Nanobody variants against a MADF domain-containing protein

A glutamate stands out among the lysines and arginines of this site, a patch of helices and an adjoining loop on a MADF domain-containing protein from Cyphomyrmex costatus. The binder is a 123-residue nanobody, numbered sequentially along its chain, as is the target. Every structure and outcome here is a model's prediction, untested by experiment.

Target sequence: MTKTVKSGGKQIENEYNEKLIAAVQERPPLYDCRLPLKSRNNLKKEALWKEVANIVQGDDDCDRVRKRWTQLRDSYVKARRKKRQYIPSGSAAAAADELKNTKFSFTWFNQLQFLDDVLQQVP

Starting nanobody: QVQLVESGGGLVQAGGSLRLSCAASGADADLYYTTWFRQAPGKEREFVAAVEEVLGVTTYLPSVKGRFTISRDNAKNTVYLQMSSLKPEDTAVYYCGGVQYLNDENVDDADYWGQGTQVTVSS

The predicted pose of the binder on its target:
Amino acid sequence: MTKTVKSGGKQIENEYNEKLIAAVQERPPLYDCRLPLKSRNNLKKEALWKEVANIVQGDDDCDRVRKRWTQLRDSYVKARRKKRQYIPSGSAAAAADELKNTKFSFTWFNQLQFLDDVLQQVP
Amino acid sequence: QVQLVESGGGLVQAGGSLRLSCAASGADADLYYTTWFRQAPGKEREFVAAVEEVLGVTTYLPSVKGRFTISRDNAKNTVYLQMSSLKPEDTAVYYCGGVQYLNDENVDDADYWGQGTQVTVSS
């Protein structure tokens, strides 16, 4: 019999994450280090995080949305790095493609691709 | 590195109660989930309960729902599994697992594992 699959009681979490990603994407100072420092100061970021908390949770608890954002971003960075480690040559390409498809499934990968330009700025 | 240490297992009569503890230590115990699994002799490891660190969402194996409660004490960096109305079929080694990165492949998998604590319920 199928057990509680990984998607069991996680529908609330998935809706939360989807709203969070969209809200952060609309507020570049929260993630885009290429913007001027004046547009990314603590007061402006704090105001934006309060907007995100209100949209996602209906409250002003910024710590929860920031922590979840960090978890999502870090999971994306890890998934992205594993995909980029693949450098196929010859017959190894088929095996590497199969490995990529099975080991790097991250639900939010496509939705977080907007981070690619910012992540490449980090040395 | 995160280290997980379980405690609280033991021998108890049917109908009794136990509280298991999973203490996390390490620089930043930056876990997404803390999960309890159990494995009875000759059986595969099964999911028991999980608590999601940011939202506090809990998930339970249906056969333990209403009898077991998972909770987290952030100040002590400890997750508890309160087990009530214990039955002989709850006899197993109980493992604490920590998930640091989201991936969708295996609900029975964790990034960090404790040593396990034996729970024995006599009839």
């Amino acid at each position: 019999m199928t057990k509680t699959v990984k998607s069991g009681g996680k529908q609330i979490e998935n809706e939360y994450n989807e709203k969070l990603i969209a809200a952060v994407q609309e507020r570049p100072p929260l993630y885009d280090c290429r913007l001027p420092l004046k547009s990314r100061n603590n007061l402006k970021k704090e105001a934006l995080w309060k907007e995100v908390a209100n949209i996602v949770q209906g409250d002003d608890d910024c710590d929860r949305v920031r922590k979840r954002w960090t978890q999502l971003r870090d999971s994306y960075v890890k998934a992205r790095r594993k995909k980029r480690q693949y450098i196929p040559s010859g017959s190894a390409a088929a095996a590497a493609d199969e490995l990529k498809n099975t080991k790097f499934s991250f639900t939010w990968f496509n939705q977080l691709q907007f981070l690619d330009d910012v992540l490449q700025q980090v040395p | 590195q995160v280290q997980l240490v379980e405690s609280g297992g033991g021998l108890v009569q049917a109908g009794g109660s136990l509280r298991l503890s999973c203490a996390a230590s390490g620089a930043d115990a930056d876990l997404y989930y803390t999960t309890w699994f159990r494995q009875a002799p000759g059986k595969e490891r099964e999911f028991v309960a999980a608590v999601e660190e940011v939202l506090g969402v809990t998930t339970y194996l249906p056969s333990v729902k209403g009898r077991f409660t998972i909770s987290r004490d952030n100040a002590k960096n400890t997750v508890y599994l309160q087990m009530s109305s214990l039955k002989p079929e709850d006899t197993a080694v109980y493992y604490c697992g920590g998930v640091q990165y989201l991936n969708d492949e295996n609900v029975d998998d964790a990034d960090y594992w404790g040593q396990g604590t034996q729970v024995t319920v006599s009839s």

Each variant is built on, and compared with, the best design so far, called the baseline.

Variant 1. V57I lengthens a CDR2 side chain in the starting design, which has no reliable pose from which to read contacts. On a quick pass, it seems to help predicted binding greatly. The nanobody now settles with I57 against the target's G9 and E13. Glycine leaves a helix surface exposed, and the extra carbon probably helps cover it. V57I enters the baseline.

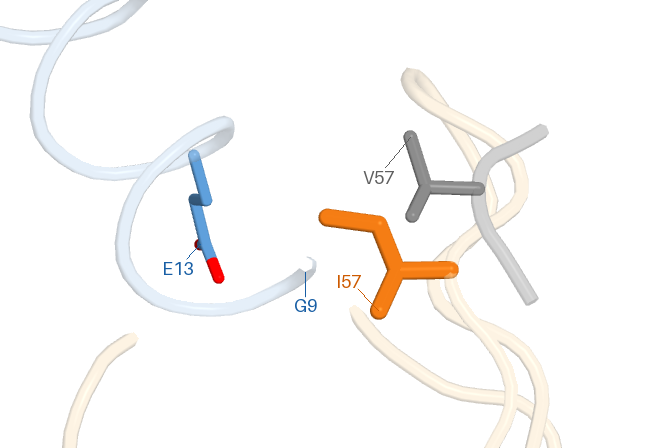
V57I beside target G9 and E13, with the old side chain gray, the new one orange and target residues blue. Dashes in these pictures mark polar contacts in a single prediction; the text follows the consensus of the predictions, so the two can differ.

Variant 2. V54T adds polarity to a CDR2 position that rests against the target's K67 and R68. This variant is a weaker predicted binder than the baseline. T54 hydrogen-bonds to R68 and packs against it and R64, but leaves K67. Elsewhere, binder Y33 gains a hydrogen bond to E13, and binder L102 trades target L72 for F106. The new bonds do not compensate, perhaps because the carbon stems of these basic residues prefer a nonpolar neighbor. V54 stays.

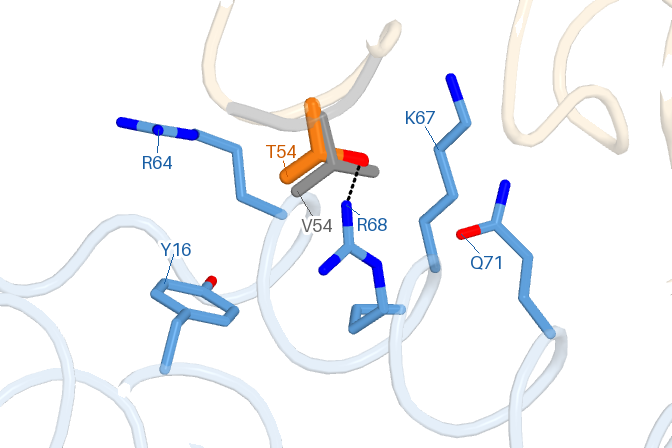
V54T with target Y16, R64, K67, R68 and Q71.

Variant 3. Y32Q replaces a CDR1 tyrosine that both lies against target E13 and hydrogen-bonds to it. What it produces in the model is much weaker binding, with no dependable pose. Glutamine can also donate a hydrogen bond, so the ring's reach and broad surface are probably what is missed. Y32 stays.

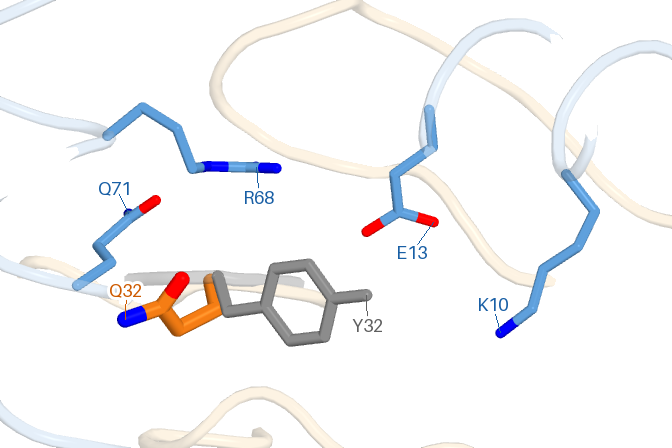
Y32Q with target K10, E13, R68 and Q71.

Variant 4. V54W puts a large aromatic group where valine meets target K67 and R68. It appears to hurt predicted binding badly, and the model cannot place the nanobody with confidence. Tryptophan often stacks well on basic side chains, but here it may simply lack room. Taken with the threonine result, this suggests a position that needs to be both compact and nonpolar. The mutation is dropped.

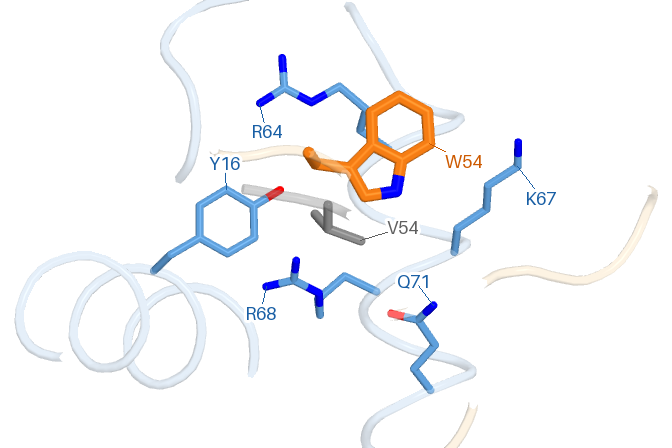
V54W with target Y16, R64, K67, R68 and Q71.

Variant 5. L55A trims a CDR2 leucine that touches target E13 and Y16. The variant is a far weaker computed binder than the baseline, and no convincing pose remains. A lone methyl group presumably cannot reach the tyrosine ring or cover the glutamate's stem as leucine does. L55 is kept.

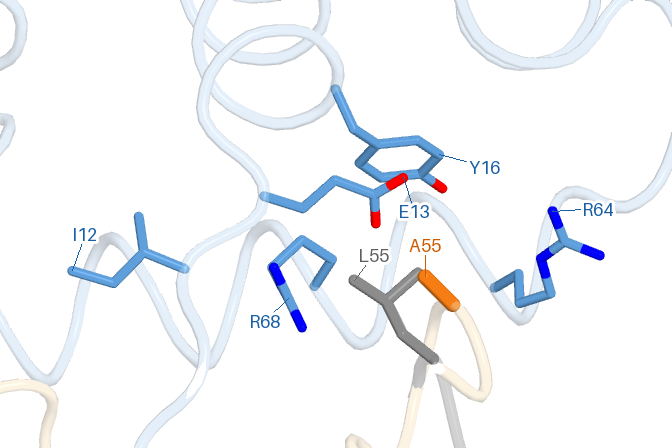
L55A with target I12, E13, Y16, R64 and R68.

Variant 6. N103D places a negative charge on a CDR3 residue that only grazes target S105 and F106. The result is essentially unaltered predicted binding. D103 does form a salt bridge with target K78, but such a pair may earn little more than it costs to pull both charges from water. The baseline keeps N103.

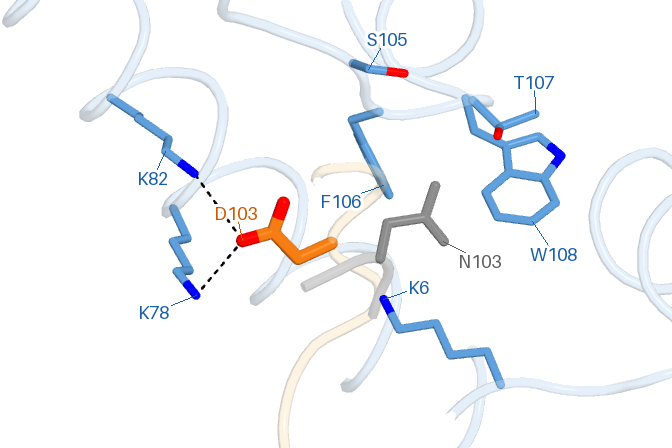
N103D with target K6, K78, K82, S105, F106, T107 and W108.

Variant 7. L31W/Y101K/E105R changes CDR1 and CDR3 together. In the baseline, L31 makes a backbone hydrogen bond to target Q71, Y101 lies against D74 and K78, and E105 brushes K103. At a glance, the set seems very harmful to modelled binding, leaving no trustworthy pose. Added positive charge near the target's lysines, loss of the tyrosine ring and tryptophan's bulk could each contribute, but their effects cannot be separated. None is retained.

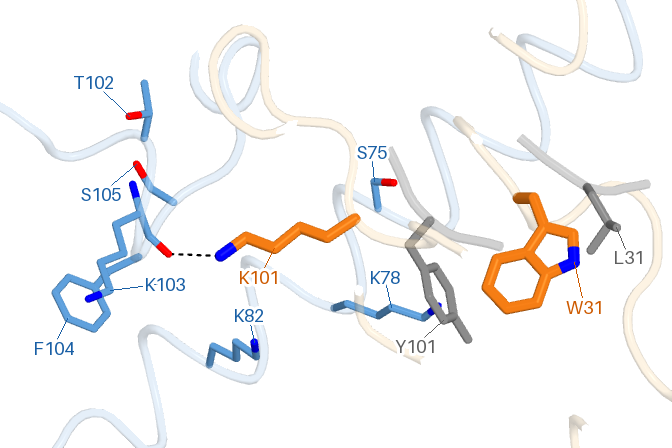
Y101K and L31W with target S75, K78, K82, T102, K103, F104 and S105.

Variant 8. Y32D/V54P/D104P alters the tyrosine bonded to target E13, the valine on K67 and R68, and a CDR3 aspartate with no lasting contact. The variant is predicted to bind far more weakly than the baseline, and its placement is uncertain. Aspartate would bring a like charge toward E13, and the prolines could distort their loops. Other substitutions at 32 and 54 are already costly alone, but no single mutation can be blamed here. All are discarded.

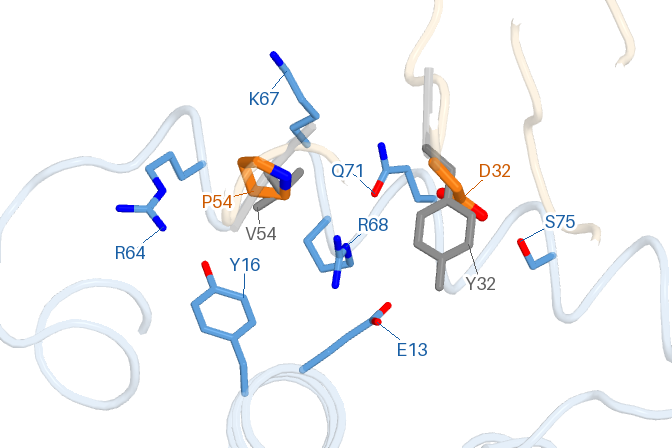
Y32D and V54P, laid onto the earlier design's pose, with target E13, Y16, R64, K67, R68, Q71 and S75.

Variant 9. Y33R swaps a CDR1 tyrosine that makes only glancing contact with target E13. What this yields is tighter predicted binding. R33 holds no steady contact with the target, so the contacts do not explain the gain. Longer-range attraction to E13 or an effect on loop shape is conceivable. Y33R joins V57I in the baseline.

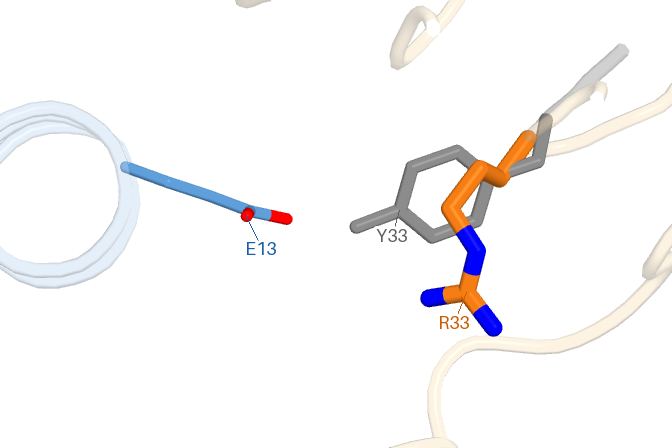
Y33R with target E13.

Variant 10. L55P puts proline in place of the leucine on target E13 and Y16. A quick pass suggests severe harm to predicted binding, with no well-defined pose. Like alanine, proline lacks leucine's reach, and it may also bend CDR2 out of shape. L55 remains.

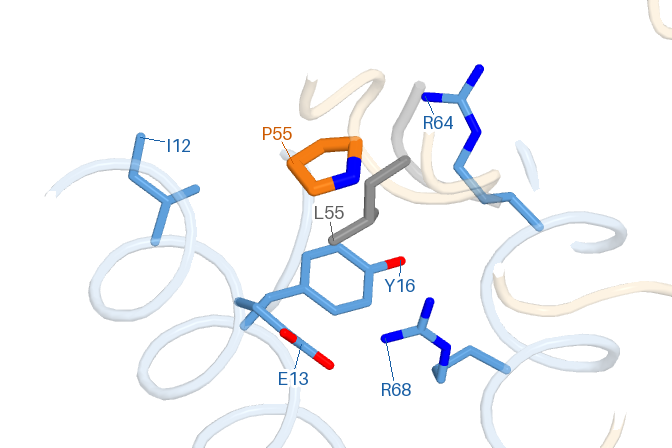
L55P with target I12, E13, Y16, R64 and R68.

Variant 11. L102R charges a CDR3 position that packs against target Q71 and L72 and makes a backbone hydrogen bond to S75. This variant is expected to be a much weaker binder than the baseline. The pose shifts: R102 keeps the backbone bond, forms a salt bridge with E13 and lies against target F106 and W108. However, it leaves Q71 and L72, and binder Y32 stops packing on E13. The salt bridge apparently comes at the expense of more valuable nonpolar contact. The mutation is dropped.

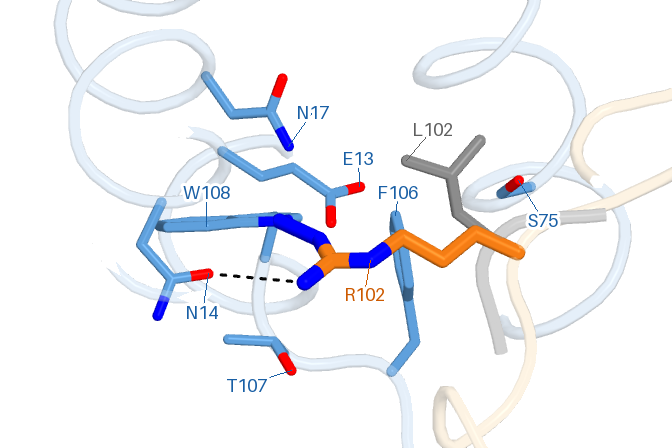
L102R with target E13, N14, N17, S75, F106, T107 and W108.

Variant 12. A29S/E52D/L102I touches every CDR. A29 has no stable contact, E52 forms a salt bridge with target R68, and L102 sits on Q71 and L72 with its backbone bonded to S75. Together the mutations produce tighter binding in the model, and the pose moves. S29 still has no steady partner, and D52 keeps the salt bridge, though near the like charge of E13. I102 retains leucine's contacts and adds target R68 and F106. Binder Y32 now also packs on R68, L55 gains R64 and R68, and binder R72 is no longer close to the positive target K67. Fuller packing around R68 plausibly explains the gain, but the credit belongs to the set, which enters the baseline whole.

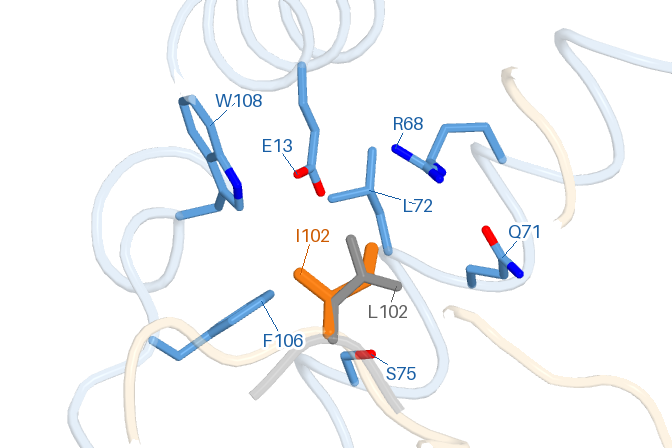
L102I with target E13, R68, Q71, L72, S75, F106 and W108.

Variant 13. Q100K adds a positive charge at a CDR3 position with no persistent target contact. On first look, it seems neutral for predicted binding. K100 finds no partner either, which probably explains the indifference. Q100 stays.

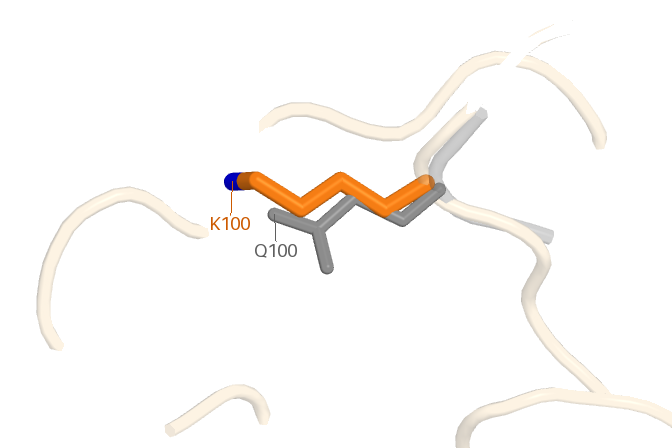
Q100K, with no target residue near enough to be drawn.

Variant 14. V107L enlarges a CDR3 side chain that has no regular contact with the target. The variant is about the same as the baseline in computed binding. L107 also stays unengaged, so its extra nonpolar surface appears to go unused. V107 is kept.

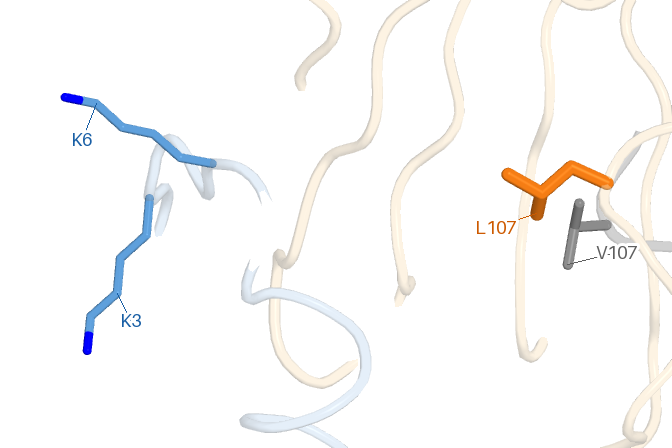
V107L with target K3 and K6.

Variant 15. L55F substitutes an aromatic ring for the leucine now nestled among target E13, Y16, R64 and R68. What follows is much weaker predicted binding. In a shifted pose, F55 keeps only Y16 and R68, and binder I57 loses its packing on target I12 and E13. The rigid ring seems to pry its neighbor off the helix. With alanine and proline also faring poorly, leucine's size and shape look specifically favored, and it stays.

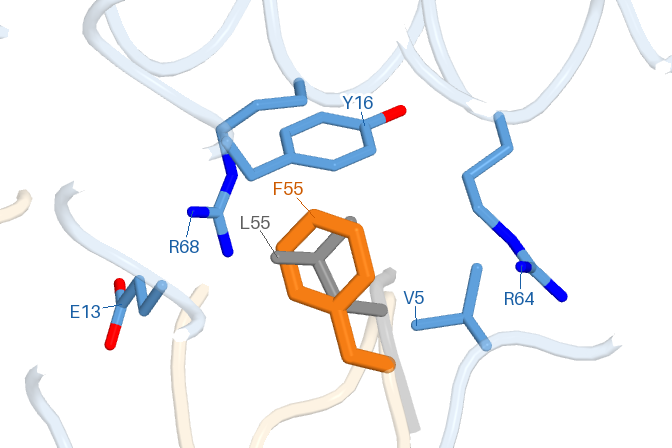
L55F with target V5, E13, Y16, R64 and R68.

Variant 16. D108W exchanges a CDR3 aspartate that makes no steady contact for tryptophan. It seems to leave predicted binding about where it is. W108 gains no lasting contact, suggesting that this position lies outside the working interface. It is not adopted.

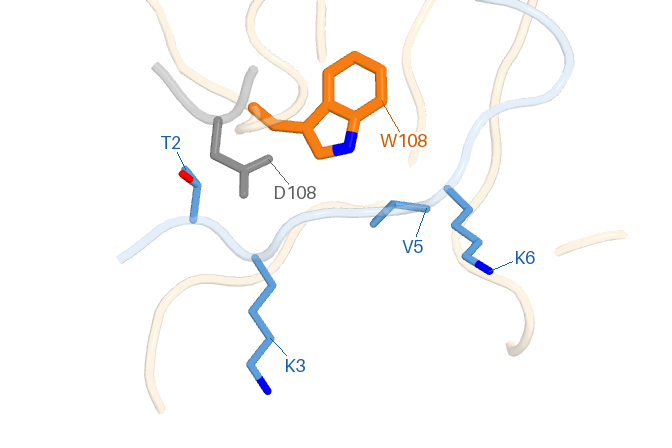
D108W with target T2, K3, V5 and K6.

The best design is variant 12, carrying A29S/Y33R/E52D/V57I/L102I. It is predicted to bind far better than the starting nanobody, although its modelled interface is only moderately confident.

Final sequence: QVQLVESGGGLVQAGGSLRLSCAASGADSDLYRTTWFRQAPGKEREFVAAVDEVLGITTYLPSVKGRFTISRDNAKNTVYLQMSSLKPEDTAVYYCGGVQYINDENVDDADYWGQGTQVTVSS

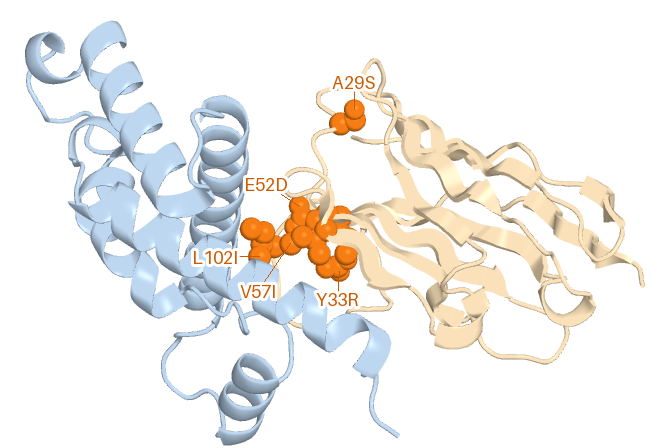
The whole final complex, with the target pale blue, the binder pale orange and side chains that differ from the start as orange spheres.

The predictions favor a binder that meets this charged site with closely fitted, mostly nonpolar side chains around target E13 and R68. In CDR2, that means a compact valine at 54 against R64, K67 and R68, leucine at 55 reaching E13 and Y16, and isoleucine at 57 over G9, I12 and E13. An acid at 52 pairs with R68. In CDR1, tyrosine at 32 offers E13 both a ring and a hydrogen bond, and arginine is preferred to tyrosine at 33 for reasons that remain unclear. In CDR3, position 102 suits a branched aliphatic residue between target L72 and F106, with its backbone bonded to S75.

Further modelled contacts, not tested individually, come from binder L31's backbone to target Q71, binder Y101 to D74, S75 and K78, and binder D104 and E105 to the target loop around S105. The substitutions tried at binder positions 100, 103, 107 and 108 make little difference. The predictions argue against aromatic bulk at 54 or 55, polarity at 54, a shorter side chain or proline at 55, loss of the ring at 32, and any salt bridge or hydrogen bond gained by giving up established packing.